# Walking a nanobody across the surface of UPF0102 protein HY092_04210

The target is UPF0102 protein HY092_04210, from the Parcubacteria group; the chain shown may be one domain of it. The binder is a nanobody, a single antibody domain that reaches its target mainly through three loops, CDR1, CDR2 and CDR3.

Target sequence: MPSPRQQFGAWAEDAASQFLRQKGYEVLDRHVTSRHGEIDLVAKDHDTIVFVEVKARRNQSFGQAAESVTKTKLKRLRLAIEDYLSKMQWQDREVRIDLVTVEQKKDGAHKVSHLQGISL

Starting binder sequence: QVQLVESGGGLVQPGGSLRLSCVASGFTGDYLRMNWFRQAPGKEREFVAGVSEFSSKTYYADSVKGRFTVSRDDAKNTVYLQMNSLKPEDTGVYYCKRLSLFSGRSLWGQGTQVTVSS

Here is the predicted structure of the unmutated complex.
């Protein structure tokens, strides 16, 4: 049985996936593991492969820290992306990294924010 | 403005060698890879070899593995493709491409012709 933290993370990824599909993205993969790190979601936006970092939170909004990806995390994500592209033999694909934040409100509602093409 | 310029193509006999260069100017690096592609007349463009701009890991198509070597000289912002044991089927226009993780935009060079013929 998954822990409450694992259940919350899974809920956030489900919400992010639904949100992206409603925007017209195709969700290709989830929880892709490599020795360098994990890719939360892999999606497709037209011909672009989109690697999605999902952040989940329950507290009141505090945008700046929750809306960023650390340099260390981004480095690990780049390595995981390289491994994924090689494994899929996707040598001629356009790629992008996106951030999706899912905030659970007190009343059970949630808010999704989406930053396309994040960089350092 | 970032630009990619290939050079080093030419006519060579089967079994010969050639070294291609791809020089990047105006580089502001948030790119993942530098790849070489080739296109023969009437055929689709195909991947040849690549090097990670971040990890320096190299990648090769099966058709060139063991014959071609990709390398970098960061001081010159240049990526090389050393092509040995060339075959007629290696004939084509060789392009370098720089893959971006941001904005979904990659850069392409103009290409350099390689012709392998006796």
């Amino acid at each position: 049985m998954p822990s409450p933290r694992q259940q919350f993370g899974a809920w956030a990824e489900d919400a992010a996936s639904q949100f992206l599909r409603q925007k017209g993205y195709e969700v290709l993969d989830r929880h892709v593991t490599s020795r360098h790190g994990e890719i939360d979601l892999v999606a497709k936006d037209h011909d672009t492969i989109v690697f999605v970092e999902v952040k989940a939170r329950r507290n009141q909004s505090f945008g700046q820290a929750a809306e960023s990806v650390t340099k260390t995390k981004l480095k690990r994500l780049r390595l995981a992306i390289e491994d994924y592209l090689s494994k899929m033999q996707w040598q001629d694909r356009e790629v992008r990294i996106d951030l999706v934040t899912v905030e659970q409100k007190k009343d059970g509602a949630h808010k999704v924010s989406h930053l396309q093409g994040i960089s350092l | 403005q970032v630009q990619l310029v290939e050079s080093g193509g030419g006519l060579v006999q089967p079994g010969g060698s050639l070294r291609l260069s791809c020089v990047a100017s105006g580089f502001t690096g948030d790119y993942l890879r530098m790849n070489w592609f080739r296109q023969a007349p009437g055929k689709e463009r195909e991947f040849v070899a690549g090097v990670s701009e971040f990890s320096s890991k190299t990648y090769y198509a099966d058709s060139v593995k063991g014959r071609f070597t990709v390398s970098r000289d960061d001081a010159k912002n240049t990526v090389y493709l050393q092509m040995n044991s060339l075959k007629p089927e290696d004939t084509g226009v060789y392009y370098c491409k720089r893959l971006s993780l941001f904005s979904g935009r990659s850069l392409w060079g103009q290409g350099t012709q390689v012709t392998v013929s006796s």

Residues are counted straight along each chain, so the binder's numbers will not match standard antibody schemes.

Nothing here was measured at the bench: the structures are models, and every effect on binding is a prediction.

## The site

The nanobody was modelled against a surface of mixed character. A target helix supplied Arg78, Leu79, Ile81, Glu82, Asp83, Leu85 and Ser86. Beside it lay a strand with Val95, Arg96 and Ile97, and a loop running from Trp90 to Glu94. The site therefore offered a greasy patch (Ile81, Leu85, Val95, Ile97) next to several acidic residues (Glu82, Asp83, Asp92, Glu94).

The starting binder met both features. In CDR3, its Leu101 packed against target Arg78, Ile81, Val95 and Ile97, while its Lys97 formed salt bridges with target Asp92 and Glu94. In CDR1, its Arg33 paired with target Glu82 and its Asp30 with target Arg78. In CDR2, its Ser52 and Ser55 hydrogen-bonded to target Glu82. Each step below was compared with the parent sequence, meaning the best design up to that point.

## The greasy patch under CDR3

Step 1 made one edit, L101W, in the middle of CDR3. If L101W is tested, it should come out ahead of the parent sequence, according to the prediction. The old leucine lay on target Arg78, Ile81, Val95 and Ile97, and the new tryptophan covered the same four residues. Nearby, binder Phe102 gained contact with target Gly117, while binder Leu99 lost its packing on Val95 and the backbone of binder Ser106 lost a hydrogen bond to Glu94. A likely reason for the gain is that tryptophan offers a larger aromatic surface to a mostly hydrophobic patch. The edit was carried forward, so the parent sequence now had Trp101.

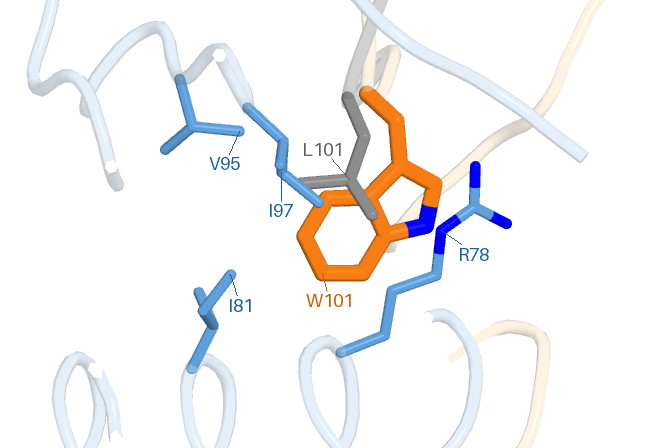
Close-up of L101W, with the old side chain in gray, the new one in orange and target residues Arg78, Ile81, Val95 and Ile97 in blue. Dashes in these pictures mark polar contacts in a single prediction; the text counts only contacts that most of the models share.

## The helix edge facing CDR1 and CDR2

Step 2 combined R33N in CDR1 with S52L in CDR2. Put simply, the pair was predicted to make this binder stick to the target far less tightly. In the parent sequence, Arg33 hydrogen-bonded to target Gln91 and Ser52 to target Glu82. The model could not place either new side chain with confidence, so there were no new contacts to interpret. Nor could this step say which edit did the harm. The parent sequence stayed as it was.

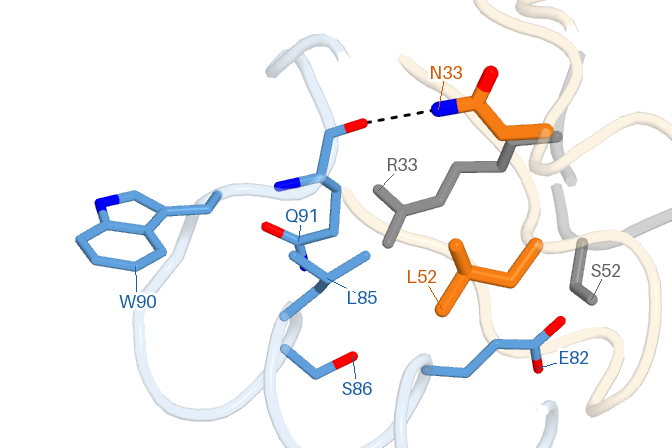
Close-up of R33N and S52L, with target residues Glu82, Leu85, Ser86, Trp90 and Gln91.

Step 3 tried S52L alone. S52L vs. the parent sequence (predicted binding): large advantage to the parent sequence. Ser52 had been hydrogen-bonded to target Glu82, and leucine again had no reliable modelled position. One plausible reason is that leucine, being nonpolar, cannot replace that hydrogen bond. The edit was dropped.

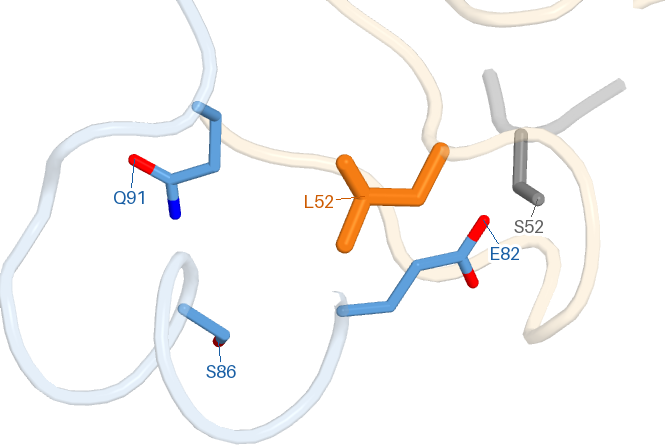
Close-up of S52L, with target residues Glu82, Ser86 and Gln91.

Step 4 paired R33Y in CDR1 with S103N in CDR3. If R33Y and S103N are tested together, they should come out behind the parent sequence, by a plain rather than a large predicted margin. The new Tyr33 packed on target Leu85 and Gln91, where Arg33 had hydrogen-bonded to Gln91. Ser103 had touched target Thr48 and Arg96 and shared a backbone hydrogen bond with Val95; Asn103 kept no steady contact. Around them, binder Leu32 gained packing on Val95 and Leu99 on Glu94, binder Phe47 shifted from Gln91 to Asp92, and Trp101 lost Val95. Contacts were lost at both edited positions, so the blame cannot be divided. The parent sequence was kept.

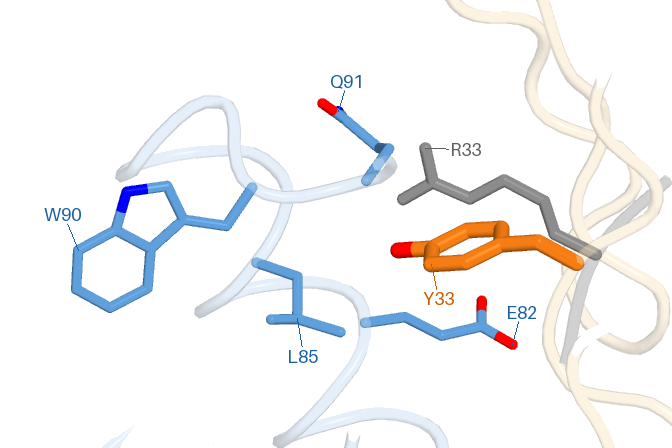
Close-up of R33Y, with target residues Glu82, Leu85, Trp90 and Gln91.

Step 5 made the edit K57R in CDR2. Put simply, the prediction was that K57R makes this binder stick to the target about as well as before. Lys57 had sat only loosely near target Glu82 and Asp83. Arg57 formed salt bridges with both, but it also came close to target Arg35, which carries the same charge. The tie is perhaps unsurprising, since lysine and arginine are both long and positively charged. The edit was not carried forward.

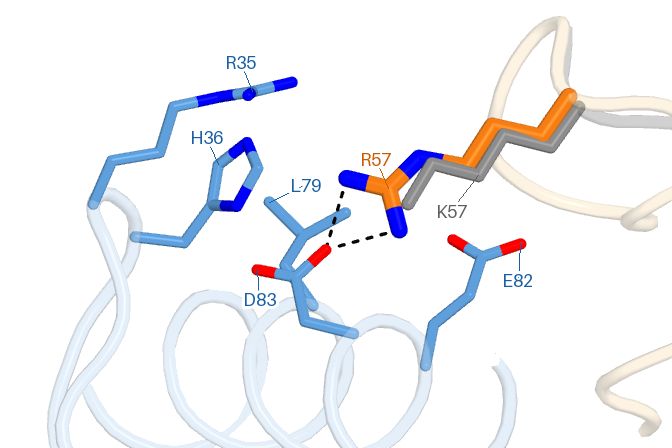
Close-up of K57R, with target residues Arg35, His36, Leu79, Glu82 and Asp83.

Step 6 returned to CDR1 with R33N alone. R33N vs. the parent sequence (predicted binding): large advantage to the parent sequence. The hydrogen bond from Arg33 to target Gln91 had no confirmed replacement, because the asparagine could not be placed reliably. Asparagine is shorter and uncharged, which probably suits it poorly to a site with so many acidic residues. Arg33 stayed.

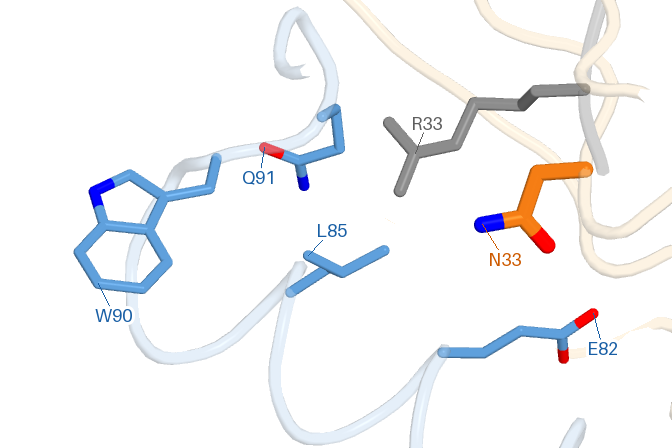
Close-up of R33N, with target residues Glu82, Leu85, Trp90 and Gln91.

## The loops over the strand

Step 7 made the edit G104L, late in CDR3. If G104L is tested, it should come out far behind the parent sequence, as predicted. Gly104 had made only marginal contact with target Glu94, and the leucine had no dependable position. With so little contact to lose, the likelier problem is the bulk added where glycine has no side chain. The parent sequence did not change.

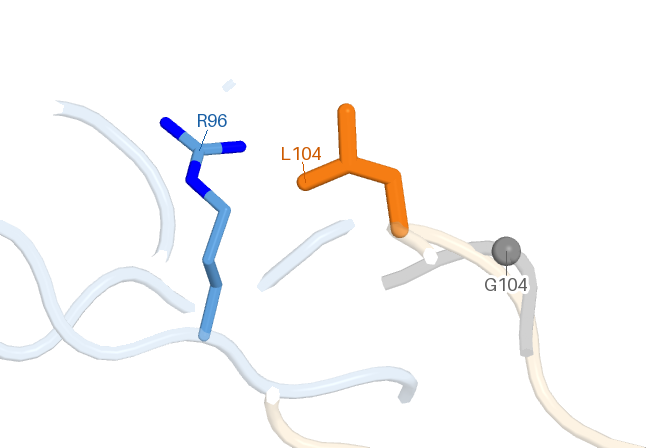
Close-up of G104L, with target residue Arg96.

Step 8 made the edit L32F in CDR1. Put simply, L32F was predicted to make this binder stick to the target far less tightly. Leu32 had grazed target Leu85 and Val95, and the model gave no trustworthy position for phenylalanine. Both side chains are hydrophobic, so the larger size of phenylalanine is the more likely difficulty. Leu32 was retained.

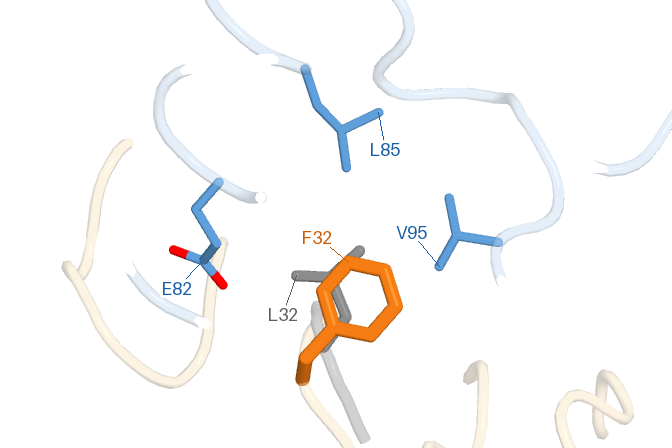
Close-up of L32F, with target residues Glu82, Leu85 and Val95.

Step 9 combined F54M in CDR2 with L99Q in CDR3. F54M plus L99Q vs. the parent sequence (predicted binding): roughly a tie. Phe54 had packed on target Arg78, Leu79 and Glu82; Met54 kept the first two. Leu99 had been only loosely near Gln91 and Glu94, whereas Gln99 hydrogen-bonded to the backbone of Arg93. Elsewhere, binder Arg45 gained a salt bridge with Asp92 and binder Tyr59 packed on Ser86, while binder Asn35 lost its bond to the backbone of Gln91 and Ser55 its bond to Glu82. These gains and losses may have roughly offset each other. Neither edit was kept.

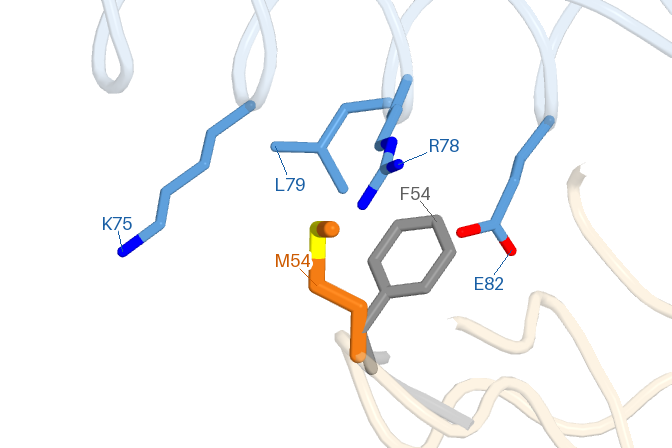
Close-up of F54M, with target residues Lys75, Arg78, Leu79 and Glu82.

Step 10 joined L32G in CDR1 to G104T in CDR3. If L32G and G104T are tested together, they should come out far behind the parent sequence, the prediction says. The parent's Leu32 lay lightly against target Leu85 and Val95, and its Gly104 near Glu94. Neither replacement could be positioned with confidence. Glycine removes a hydrophobic side chain and threonine adds a new one, but the test cannot separate the two effects. The parent sequence stood.

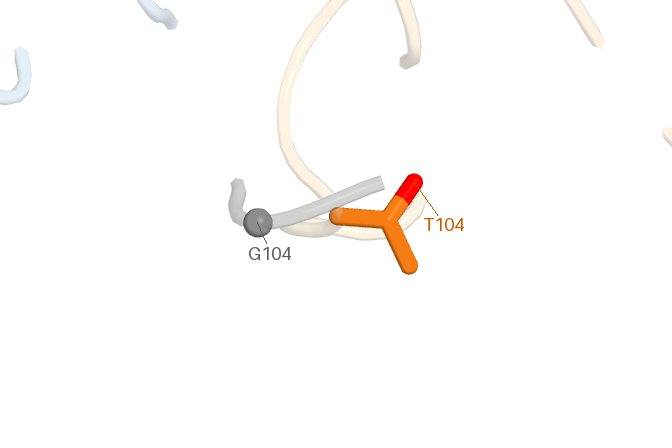
Close-up of G104T, with no target residue near enough to be drawn.

Step 11 paired R33E in CDR1 with F102Y in CDR3. Put simply, the two edits together were predicted to make this binder stick to the target far less tightly. Arg33 had hydrogen-bonded to target Gln91, and Phe102 had packed on target Gly117; neither new residue had a reliable position. Placing a negative charge at position 33, near target Glu82, Asp92 and Glu94, probably invites repulsion. The share due to F102Y remains unknown. Both edits were set aside.

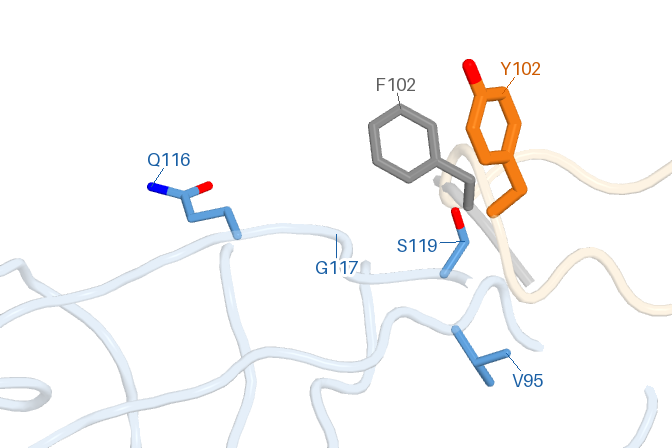
Close-up of F102Y, with target residues Val95, Gln116, Gly117 and Ser119.

## CDR2 against the helix

Step 12 combined S52L in CDR2 with L99S in CDR3. S52L plus L99S vs. the parent sequence (predicted binding): advantage to the variant. Leu52 now packed on target Glu82, where Ser52 had hydrogen-bonded, and Ser99 sat loosely near Glu94. Binder Leu32 gained packing on Leu85 and Val95. Arg33 exchanged its bond to Gln91 for one to the backbone of Trp90, and Phe102 lost Gly117. S52L had done badly alone on this same parent sequence, so its success here depended on L99S; the contacts do not show why. Both edits were carried forward.

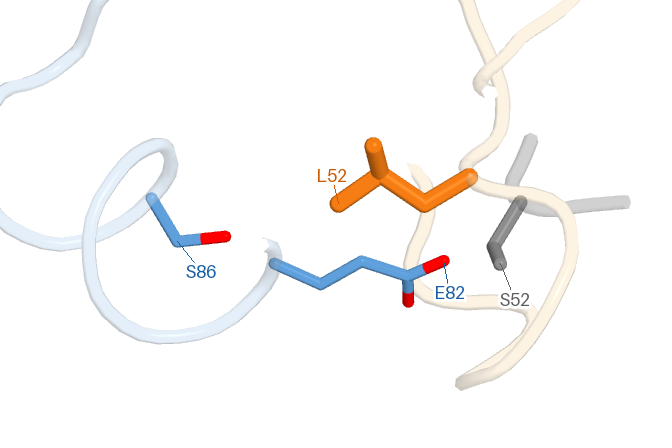
Close-up of S52L, with target residues Glu82 and Ser86.

Step 13 paired D30S in CDR1 with F54A in CDR2. If D30S and F54A are tested together, they should come out ahead of the parent sequence, again by prediction. Asp30 had held a salt bridge with target Arg78, which Ser30 only grazed. Phe54 had packed on Lys75, Arg78 and Leu79; Ala54 kept only Leu79, though the backbone at position 54 still hydrogen-bonded to Glu82. Trp101 also lost its packing on Glu82. The contacts mostly shrank, so they do not explain the gain, and neither edit can claim it alone. Both were carried forward.

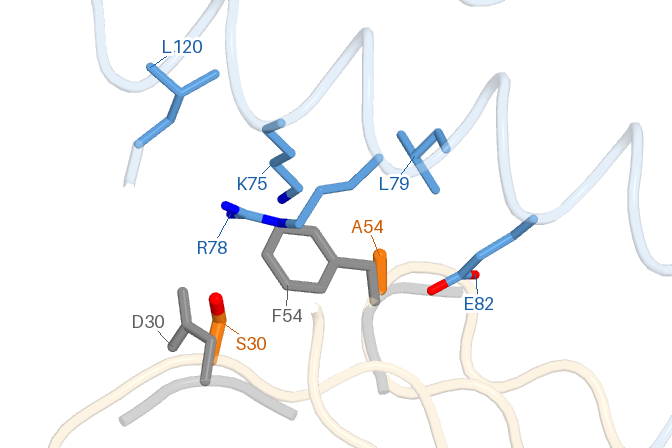
Close-up of D30S and F54A, with target residues Lys75, Arg78, Leu79, Glu82 and Leu120.

Step 14 made the edit L52F in CDR2. Put simply, L52F was predicted to make this binder stick to the target more tightly. Leu52 had packed on target Glu82 alone; Phe52 reached Leu85 as well. Arg33 meanwhile lost a bond to the backbone of Gln91 and its packing on Asp92. The extra hydrophobic contact with Leu85 probably outweighed those losses. Phe52 entered the parent sequence.

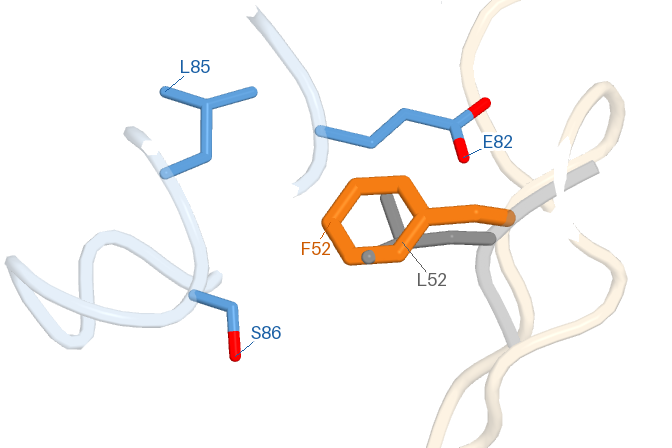
Close-up of L52F, with target residues Glu82, Leu85 and Ser86.

Step 15 made the edit F52S at the same position. F52S vs. the parent sequence (predicted binding): large advantage to the parent sequence. Ser52 still touched target Glu82 but no longer reached Leu85. Arg33 gained a salt bridge with Glu82 and a bond to the backbone of Gln91, while losing its packing on Gln91 and its bond to the backbone of Arg93. Ser103 gained a bond to Thr48, and the backbone of Ala54 lost its bond to Glu82. The loss of hydrophobic surface probably mattered more than the new polar contacts. Phe52 remained.

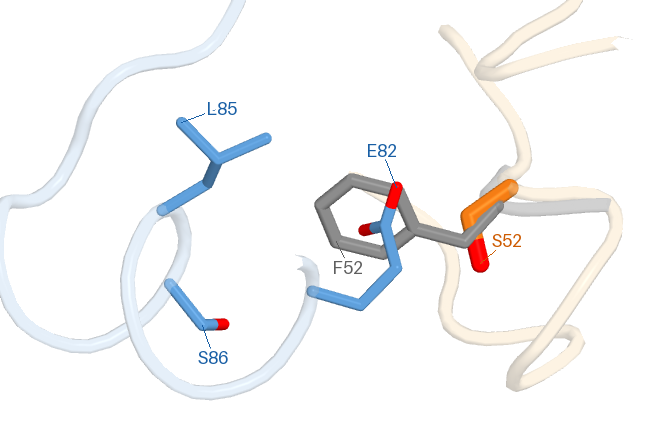
Close-up of F52S, with target residues Glu82, Leu85 and Ser86.

Step 16 combined K57R in CDR2 with R105K in CDR3. If K57R and R105K are tested together, they should come out about level with the parent sequence, on the prediction. Arg57 formed a salt bridge with target Asp83 and a hydrogen bond to Ser86, where Lys57 had barely reached Asp83. Arg105 had hovered near Glu94, and Lys105 had no steady contact. Both edits preserved positive charge, which may be why so little changed. Neither was adopted.

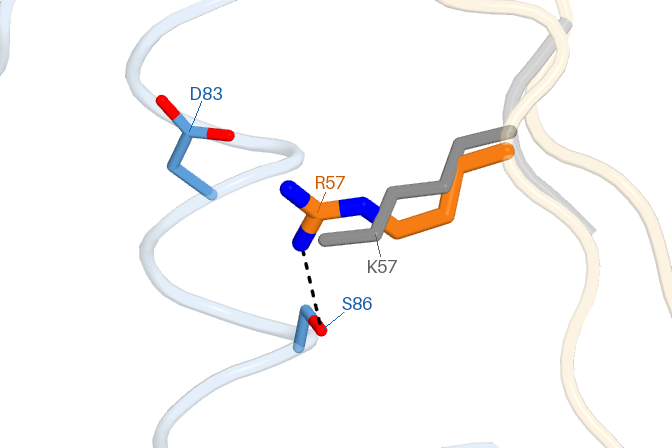
Close-up of K57R, with target residues Asp83 and Ser86.

## The whole interface

The best design overall was the parent sequence left standing after step 16. It carried D30S, S52F, F54A, L99S and L101W, and was predicted to bind far better than the starting binder.

Final binder sequence: QVQLVESGGGLVQPGGSLRLSCVASGFTGSYLRMNWFRQAPGKEREFVAGVFEASSKTYYADSVKGRFTVSRDDAKNTVYLQMNSLKPEDTGVYYCKRSSWFSGRSLWGQGTQVTVSS

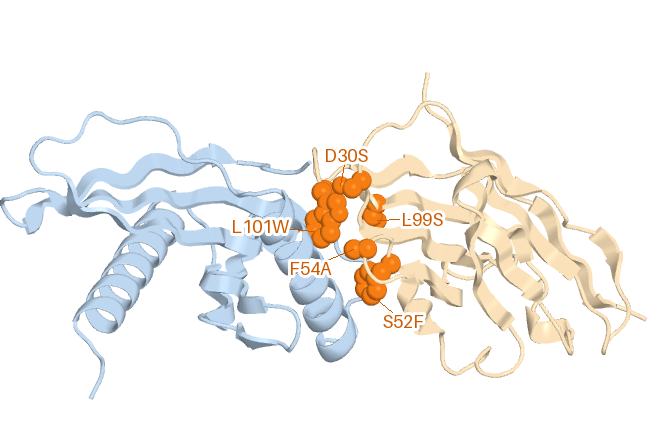
The whole final complex, with the target in pale blue, the binder in pale orange and the side chains that differ from the start as orange spheres.

## What this target wants from a binder

The predictions favored a large aromatic side chain at binder position 101, lying over target Arg78, Ile81, Val95 and Ile97. They also favored phenylalanine at position 52, packed on Glu82 and Leu85. That preference depended on context: leucine there failed beside Leu99 but succeeded once L99S came with it, and a return to serine later cost a great deal.

Position 33 called for arginine. Asparagine alone was predicted to be far worse, and tyrosine and glutamate also fell behind, though each came with a second edit. Lys97 kept its salt bridges to Asp92 and Glu94 in the final model, but no edit tested it. At position 57 either positive residue seemed to serve.

Leucine suited position 32: phenylalanine was much worse, and so was glycine, though only in a pair. Gly104 was best left alone, since leucine failed there and threonine failed alongside L32G. Serine at position 30 and alanine at position 54 were favored as a pair, which suggests that losing a visible salt bridge or some packing need not weaken a design. The main things to avoid were removing the positive charge at 33, adding bulk at 104, and giving up the hydrophobic contact at 52 once it was established.